Substitutions in an antibody Fv against a DUF4258 domain-containing protein

The target, a DUF4258 domain-containing protein sequence: MVIMSIILKITKHADDKRRLEGISINQIKTAIKRGSIIKQTDGYLAHYSYIKVAYKKIGKGVYKIKTVFVD

The starting antibody Fv: VH: QVQLVESGGGVVKPGGSLRVSCVVSGFTISENVMHWVRQAPGKGLEWVSSIPDGDGNTNYAESVKGRFTISRDNAKNSLYLQMNSLRAEDTAVYYCARIGRRGGSYSFLDPWGQGTLVTVSS VL: QAVVTQPPSVSGAPGQRVIISCTGSGSEYDGDSKVHWYQQLPGTAPKLLIYGNNKRPSGVPDRFSGSKSGTSASLAITGLQAEDEADYYCQSRLPAQRLVFGGGTKLTVL

Modelled complex:
Amino acid sequence: MVIMSIILKITKHADDKRRLEGISINQIKTAIKRGSIIKQTDGYLAHYSYIKVAYKKIGKGVYKIKTVFVD
Amino acid sequence: QVQLVESGGGVVKPGGSLRVSCVVSGFTISENVMHWVRQAPGKGLEWVSSIPDGDGNTNYAESVKGRFTISRDNAKNSLYLQMNSLRAEDTAVYYCARIGRRGGSYSFLDPWGQGTLVTVSS
Amino acid sequence: QAVVTQPPSVSGAPGQRVIISCTGSGSEYDGDSKVHWYQQLPGTAPKLLIYGNNKRPSGVPDRFSGSKSGTSASLAITGLQAEDEADYYCQSRLPAQRLVFGGGTKLTVL
Repeated sequence: MVIMSIILKITKHADDKRRLEGISINQIKTAIKRGSIIKQTDGYLAHYSYIKVAYKKIGKGVYKIKTVFVD
Repeated sequence: QVQLVESGGGVVKPGGSLRVSCVVSGFTISENVMHWVRQAPGKGLEWVSSIPDGDGNTNYAESVKGRFTISRDNAKNSLYLQMNSLRAEDTAVYYCARIGRRGGSYSFLDPWGQGTLVTVSS
Repeated sequence: QAVVTQPPSVSGAPGQRVIISCTGSGSEYDGDSKVHWYQQLPGTAPKLLIYGNNKRPSGVPDRFSGSKSGTSASLAITGLQAEDEADYYCQSRLPAQRLVFGGGTKLTVL
């Protein structure tokens, strides 16, 4: 099995929220790779540390980041 | 057992510098969001600074920005607060504290250290 | 900009009920954020009392309870005891891992 790099396509909304919270791109990738993943109606919710990431898979190793938030 | 122990407090002149430390046991500091909170004698709690786990940004209260630096040493499992250009109003007990990990909530502090006193006096 | 306001003091007789309020305001204050409470006994560090608006950690008696509605939260203490004489702080979060504390409330047991 080949482990692929993660490519993020971050919406303006998610980018604005992550910048407001001081959340790095690497923290988002870590949440997707190592977090607890909950399937949702139209995507996934990853939870890692204090971070929650709502995302969709749009290709192999390619994720659309819909939003980022904290508790 | 989880424990946080602050040290390095003492008396320092205005304009001076001091570093306070917090040694933790029972958890890995690099995997946790850590905070400094201070309390001037007879006054309330004032948030000072935070350092997130991972490579997120450190943050500071406006009153200390540019003068204080939060950091950690993962090998020593220790948190630091470097305090420069100290003023009389920085006199306080300085507590380290960890963001709690209960019920999916990550916005409260548990546990707290015992505190270390910093006195800025001529 | 965020301000969290608590009454400076409250008092009650043993066995009575007291309520300590916590009201947030300001442009950065999020009324949907959780509110947490700390007890600080004289000469000691603060200790978590209530988290997530209304949850008690192990070891906190059930006579302590929390509630929240919008930007206002409350800590209720029933069956007041002498050992409850302490300072009480509410706390909320702000963006970027910042925290804001209320000014604190001194509880006196008469």

The site on the target comprised helical residues Leu20, Glu21, Asn26, Gln27 and Arg34, strand residue Tyr48, and loop residues Gly22, Ser24, Ser49, Tyr50, Val70 and Asp71. At the start, both antibody chains packed around target Tyr50. Heavy-chain CDR-H2 made hydrogen bonds to the target between Gly22 and Asn26, CDR-H3 reached target Asp71, and light-chain CDR-L3 met target Leu20 and Glu21.

All structures and outcomes here are model predictions, not experimental measurements. Residues are numbered sequentially along each chain, and each design was compared with the parent sequence, meaning the best one up to that point.

1. Heavy-chain Asp53→Val likely made a looser binder than the parent sequence. This CDR-H2 aspartate had hydrogen-bonded to target Ser49, which a valine side chain cannot do. The variant had no reliable pose, so the lost bond was only a possible cause. Asp53 stayed.

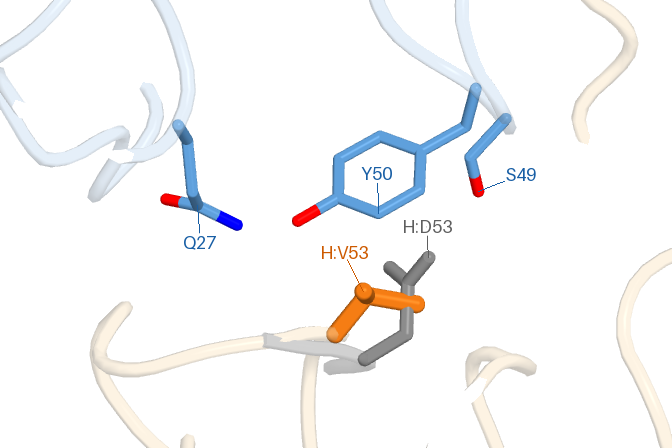
Heavy-chain Asp53→Val near target Gln27, Ser49 and Tyr50, with the old side chain gray, the new one orange and target residues blue. Each close-up shows one of several predicted models, with close polar atoms joined by dashes; the text follows the consensus of the predictions, so the two can differ.

2. Light-chain Gln97→Trp, in CDR-L3, brought a predicted gain in affinity. Glutamine had packed against target Tyr50, and the larger indole ring reached Val70 too, plausibly burying more nonpolar surface. Heavy-chain Asp53 gained contact with target Tyr50, while heavy-chain Asp55 lost its hydrogen bond to target Ser24. This design became the parent sequence.

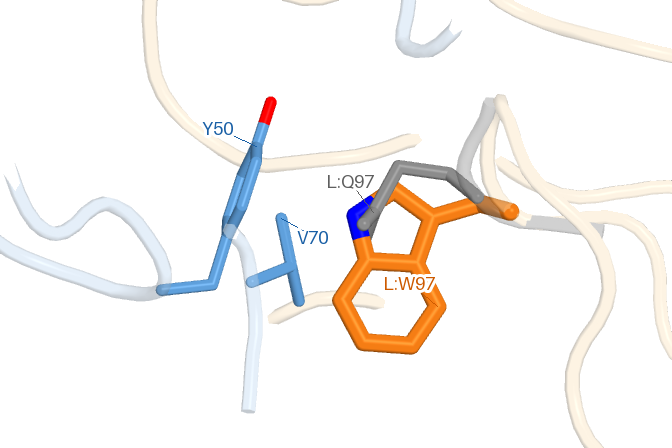
Light-chain Gln97→Trp with target Tyr50 and Val70.

3. With heavy-chain Asp53→Gly, Ser105→Val and Tyr106→Gly and light-chain Arg93→Asn, predicted binding deteriorated sharply. The design gave up side chains that had met the target at Ser49 and Tyr50 (Asp53), His47 (Tyr106), and Glu21 and Val70 (Arg93, including a salt bridge to the glutamate). Ser105 had held no stable contact. No dependable pose emerged, no single substitution could be blamed, and all were dropped.

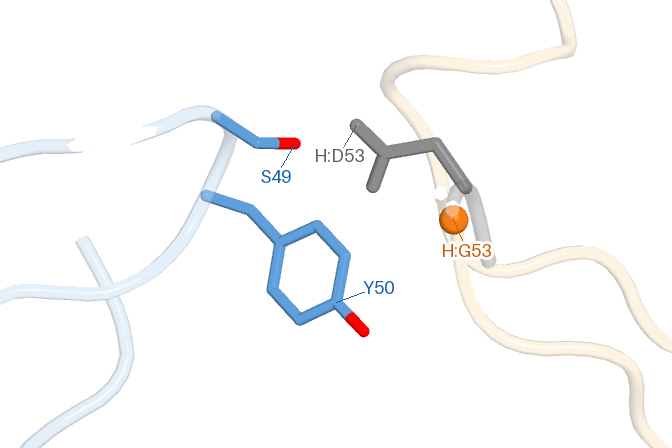
Heavy-chain Asp53→Gly with target Ser49 and Tyr50.

4. With heavy-chain Pro52→Leu, Asp53→Pro and Gly56→Tyr and light-chain Trp97→Phe, the modelled grip on the target loosened. Pro52, Asp53 and Trp97 had all rested against target Tyr50, while Gly56 only grazed it and Gln27. Reshaping so much around one ring may have spoiled the fit, but the pose was too uncertain to tell. The parent sequence stood.

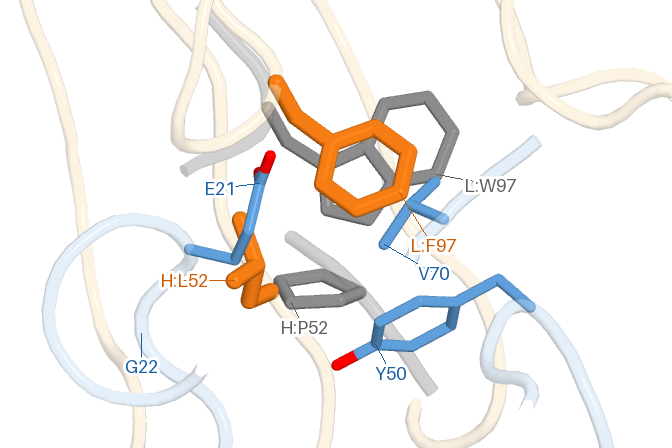
Light-chain Trp97→Phe and heavy-chain Pro52→Leu with target Glu21, Gly22, Tyr50 and Val70.

5. Light-chain Ala96→His was predicted to be a much weaker binder. This CDR-L3 alanine had lain against target Glu21 and hydrogen-bonded to it through its own backbone. Such a close approach may leave no room for an imidazole ring, although the variant could not be placed with confidence. Alanine was retained.

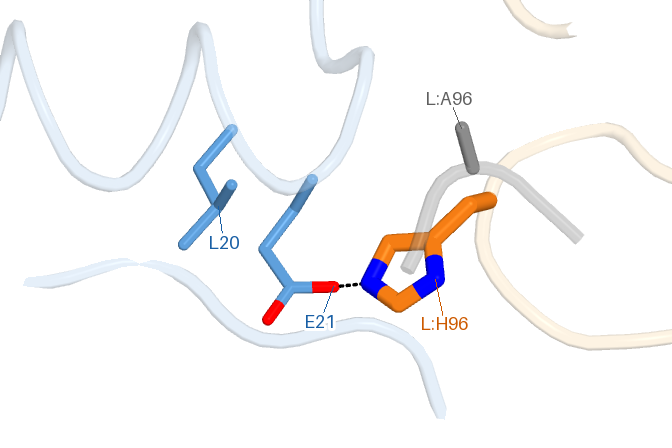
Light-chain Ala96→His with target Leu20 and Glu21.

6. Heavy-chain Asp55→Asn against the parent sequence gave the parent a large predicted advantage. In that parent, Asp55 only brushed target Ser24, Asn26 and Gln27, so its contacts did not explain the drop, and the variant lacked a trustworthy pose. Asparagine is similar in size but neutral, suggesting that the carboxylate mattered, perhaps by accepting hydrogen bonds or shaping CDR-H2. Asp55 stayed.

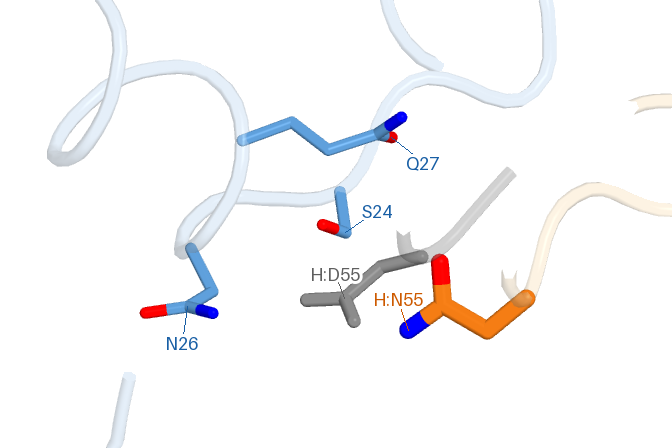
Heavy-chain Asp55→Asn with target Ser24, Asn26 and Gln27.

7. Heavy-chain Pro52→Ala and Asp53→Pro with light-chain Pro95→Ile and Trp97→Arg likely made a far looser binder. Pro95 had packed against target Leu20, and the other three against target Tyr50. Removing two existing prolines may have relaxed the loops, and arginine put a charge where an aromatic ring had been. With no reliable pose, these effects could not be separated, and the design was discarded.

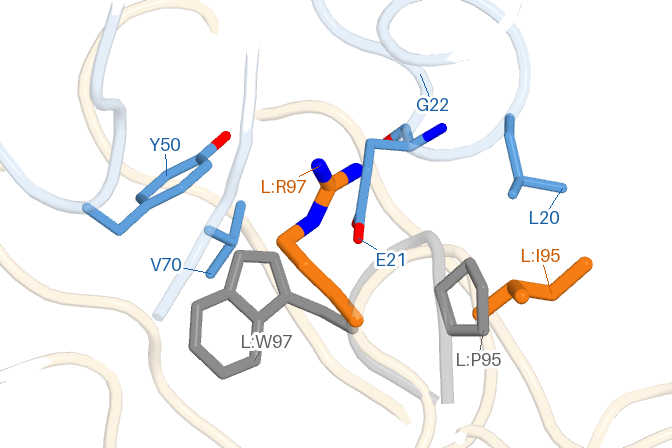
Light-chain Trp97→Arg and Pro95→Ile, laid onto the parent's pose, with target Leu20, Glu21, Gly22, Tyr50 and Val70.

8. Heavy-chain Val33→Leu, Asp53→Pro and Ser105→Thr with light-chain Trp97→Gln produced a computed gain in affinity. Leu33, in CDR-H1, kept valine's contact with target Tyr50. Pro53 also stayed against that ring, and its backbone hydrogen-bonded to target Gln27 in place of the old bond to Ser49, which was evidently dispensable here. Thr105 just grazed target Asp71.

The restored Gln97 gave up target Val70, kept Tyr50, and hydrogen-bonded to both the side chain and backbone of Glu21. Heavy-chain Asp55 regained its bond to target Ser24. The added hydrogen bonds may have helped, but no substitution could take sole credit. All four entered the parent sequence.

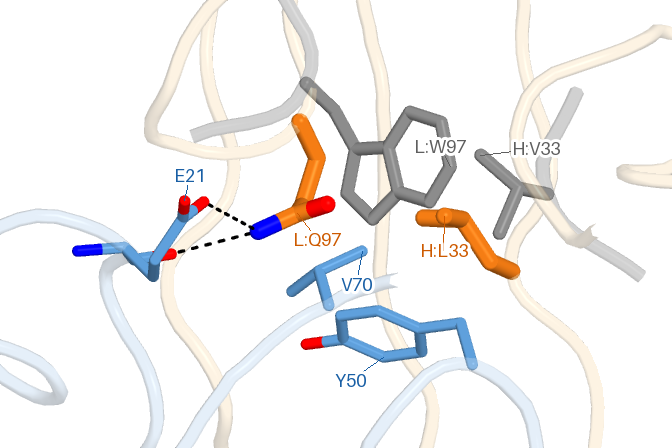
Light-chain Trp97→Gln and heavy-chain Val33→Leu with target Glu21, Tyr50 and Val70.

9. For heavy-chain Pro53→Tyr, binding probably persisted about unchanged. Tyrosine kept the backbone bond to target Gln27, added a bond to that residue's backbone, and spread over target Gln27, Thr30 and Tyr48 through Ile51. Heavy-chain Ile99 also reached target Tyr50. The extra contacts brought no predicted benefit, perhaps because proline's rigidity was worth as much. Pro53 remained.

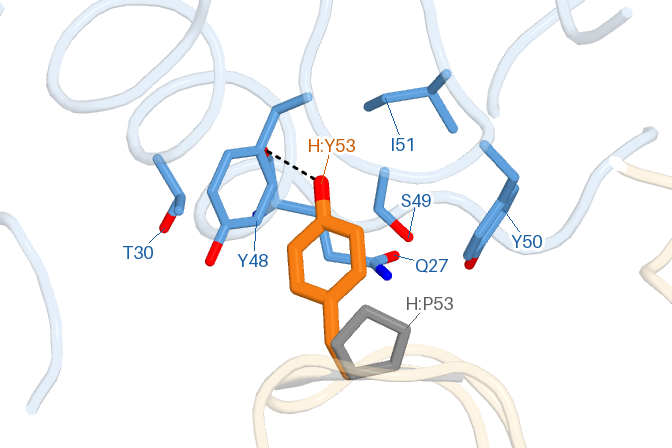
Heavy-chain Pro53→Tyr with target Gln27, Thr30, Tyr48, Ser49, Tyr50 and Ile51.

10. With heavy-chain Asn57→Leu, the predicted grip tightened. Both residues packed against target Gly22 and formed a backbone-to-backbone hydrogen bond with it, so the contacts alone did not explain the gain. Leucine may cover a glycine at less cost than an amide, which must shed water to do so. This design became the parent sequence.

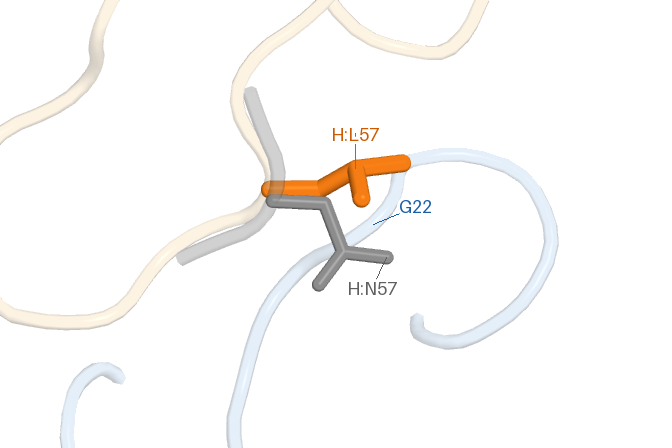
Heavy-chain Asn57→Leu with target Gly22.

11. Heavy-chain Thr105→Gln was predicted to bind about as well as the parent sequence. The CDR-H3 threonine had no persistent contact in this parent, and glutamine only skimmed target Asp71. The position seemed peripheral, and threonine was kept.

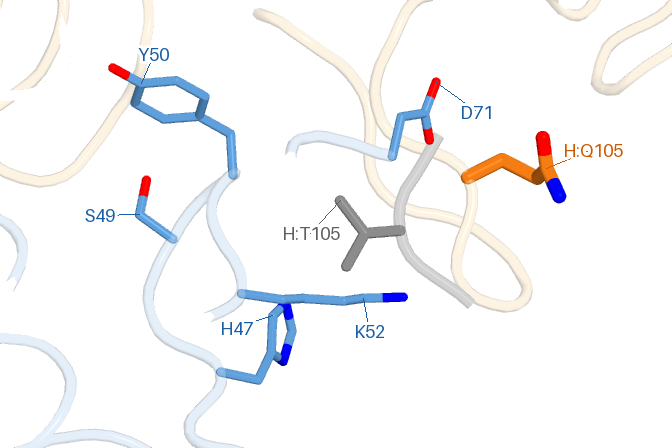
Heavy-chain Thr105→Gln with target His47, Ser49, Tyr50, Lys52 and Asp71.

12. Heavy-chain Gly56→Pro against the parent sequence gave the parent a wide predicted lead. Glycine had only lightly touched target Gly22, Ser24 and Gln27, and proline held no stable contact. Yet three heavy-chain backbone hydrogen bonds vanished: Glu31 to target Ser49, Pro53 to target Gln27, and Leu57 to target Gly22. Light-chain Gln97 gained one to target Tyr50. CDR-H2 probably needed a backbone shape that glycine allows and proline cannot adopt. Gly56 stayed.

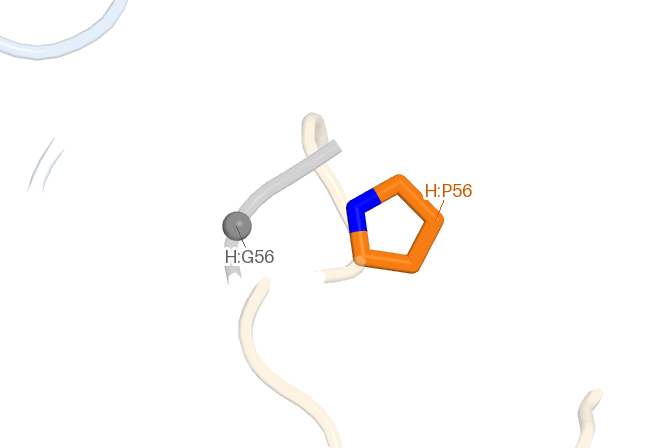
Heavy-chain Gly56→Pro, with the parent laid onto the new pose and no target residue near enough to draw.

13. Heavy-chain Leu33→Val likely made the binder neither tighter nor looser. Either side chain packed against target Tyr50, although light-chain Gln97 lost its bond to the backbone of target Glu21. This reversal suggested that leucine had contributed little to design 8. Leu33 was nevertheless carried forward.

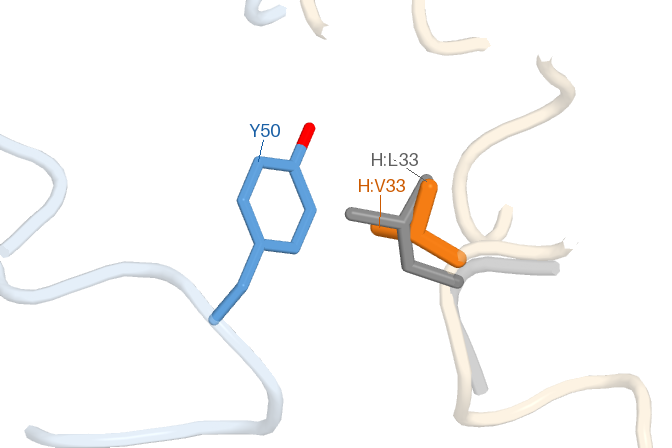
Heavy-chain Leu33→Val with target Tyr50.

14. Heavy-chain Arg101→Thr and Thr105→Arg with light-chain Arg93→Met and Pro95→Ile caused a large computed loss in affinity, and were dropped. Neither heavy-chain residue had held a lasting contact. Arg93, however, had formed the salt bridge to target Glu21 and touched Val70, while Pro95 had packed against target Leu20. The light-chain pair was therefore the likelier cause, though neither was tested alone and no credible pose emerged.

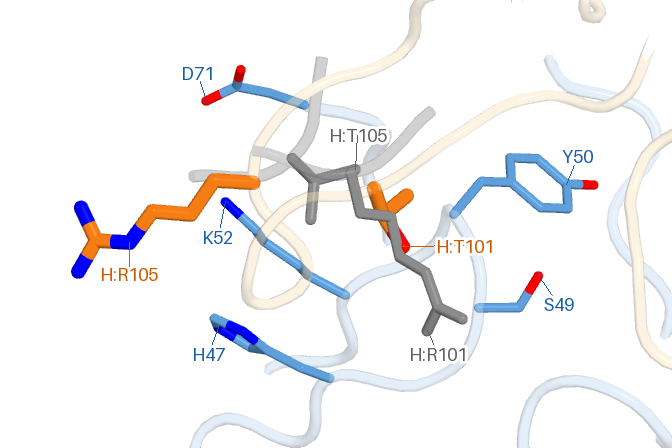
Heavy-chain Thr105→Arg and Arg101→Thr with target His47, Ser49, Tyr50, Lys52 and Asp71.

15. For heavy-chain Pro52→Leu alone, predicted binding deteriorated severely. Proline had sat against target Tyr50, and the variant had no dependable pose. Since both leucine and the smaller alanine appeared only in poorer designs, the ring's shape and backbone restraint probably mattered more than hydrophobicity. Pro52 stayed.

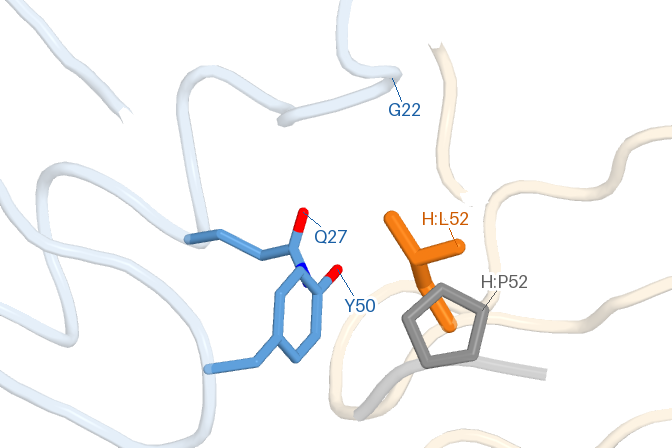
Heavy-chain Pro52→Leu with target Gly22, Gln27 and Tyr50.

16. With heavy-chain Pro52→Val, Pro53→Glu and Asp55→Tyr and light-chain Ala96→Ser, the modelled grip loosened greatly. The replaced residues had supplied packing against target Tyr50 and hydrogen bonds to target Gln27, Ser24, Asn26 and Glu21. The variant's pose was unreliable and blame could not be divided, but positions 52, 55 and 96 had each proved sensitive to a single substitution. The parent sequence stood.

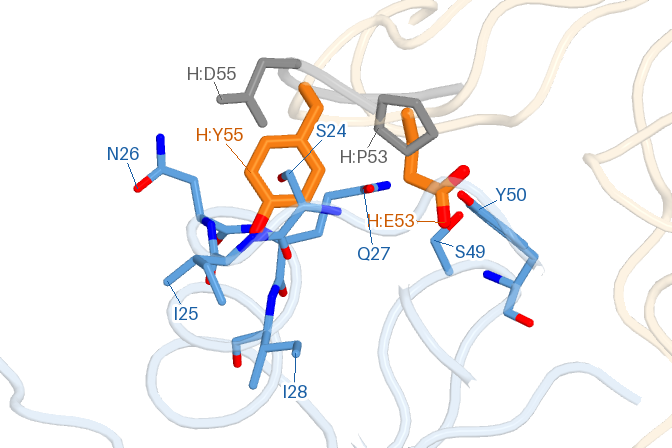
Heavy-chain Asp55→Tyr and Pro53→Glu, laid onto the parent's pose, with target Ser24 through Ile28, Ser49 and Tyr50.

The best overall was design 10: VH: QVQLVESGGGVVKPGGSLRVSCVVSGFTISENLMHWVRQAPGKGLEWVSSIPPGDGLTNYAESVKGRFTISRDNAKNSLYLQMNSLRAEDTAVYYCARIGRRGGTYSFLDPWGQGTLVTVSS VL: QAVVTQPPSVSGAPGQRVIISCTGSGSEYDGDSKVHWYQQLPGTAPKLLIYGNNKRPSGVPDRFSGSKSGTSASLAITGLQAEDEADYYCQSRLPAQRLVFGGGTKLTVL

It carried heavy-chain Val33→Leu, Asp53→Pro, Asn57→Leu and Ser105→Thr, with the light chain back at its starting sequence. It was predicted to bind far better than the starting Fv, with moderate confidence in the modelled interface.

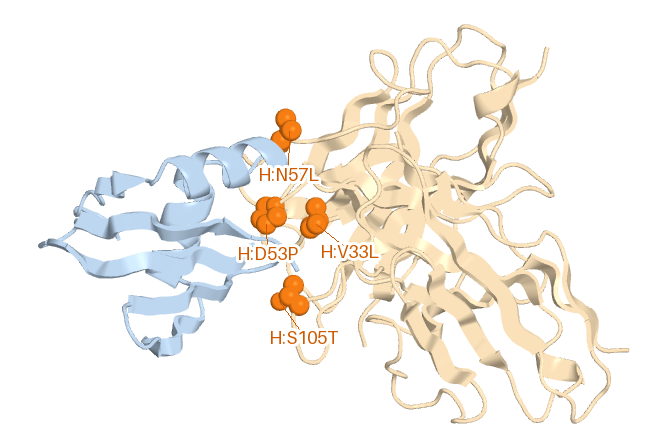
The final complex, with the target pale blue, the binder pale orange and side chains that differ from the start as orange spheres.

For this target, the predictions favored surrounding Tyr50 with heavy-chain Pro52, leucine or valine at 33, and proline or tyrosine at 53, whose backbone bonded to target Gln27. Further along CDR-H2, they favored Asp55 facing target Ser24 and Asn26, a flexible Gly56, and a nonpolar Leu57 over target Gly22. Heavy-chain Glu31 added a salt bridge to target Arg34 and Ser107 bonded to the backbone of target Asp71, though neither was varied. Heavy-chain position 105 accepted threonine or glutamine.

On the light chain, the favored arrangement met target Glu21 with a positive Arg93, a small Ala96 and a hydrogen-bonding Gln97, and laid Pro95 against target Leu20. Tryptophan at 97 had helped in the starting background. The predictions argued against replacing heavy-chain Pro52, neutralizing Asp55, stiffening Gly56, or putting valine at 53, and against bulk at light-chain 96. Designs lacking light-chain Arg93 or Pro95 also fared poorly, though always alongside other substitutions.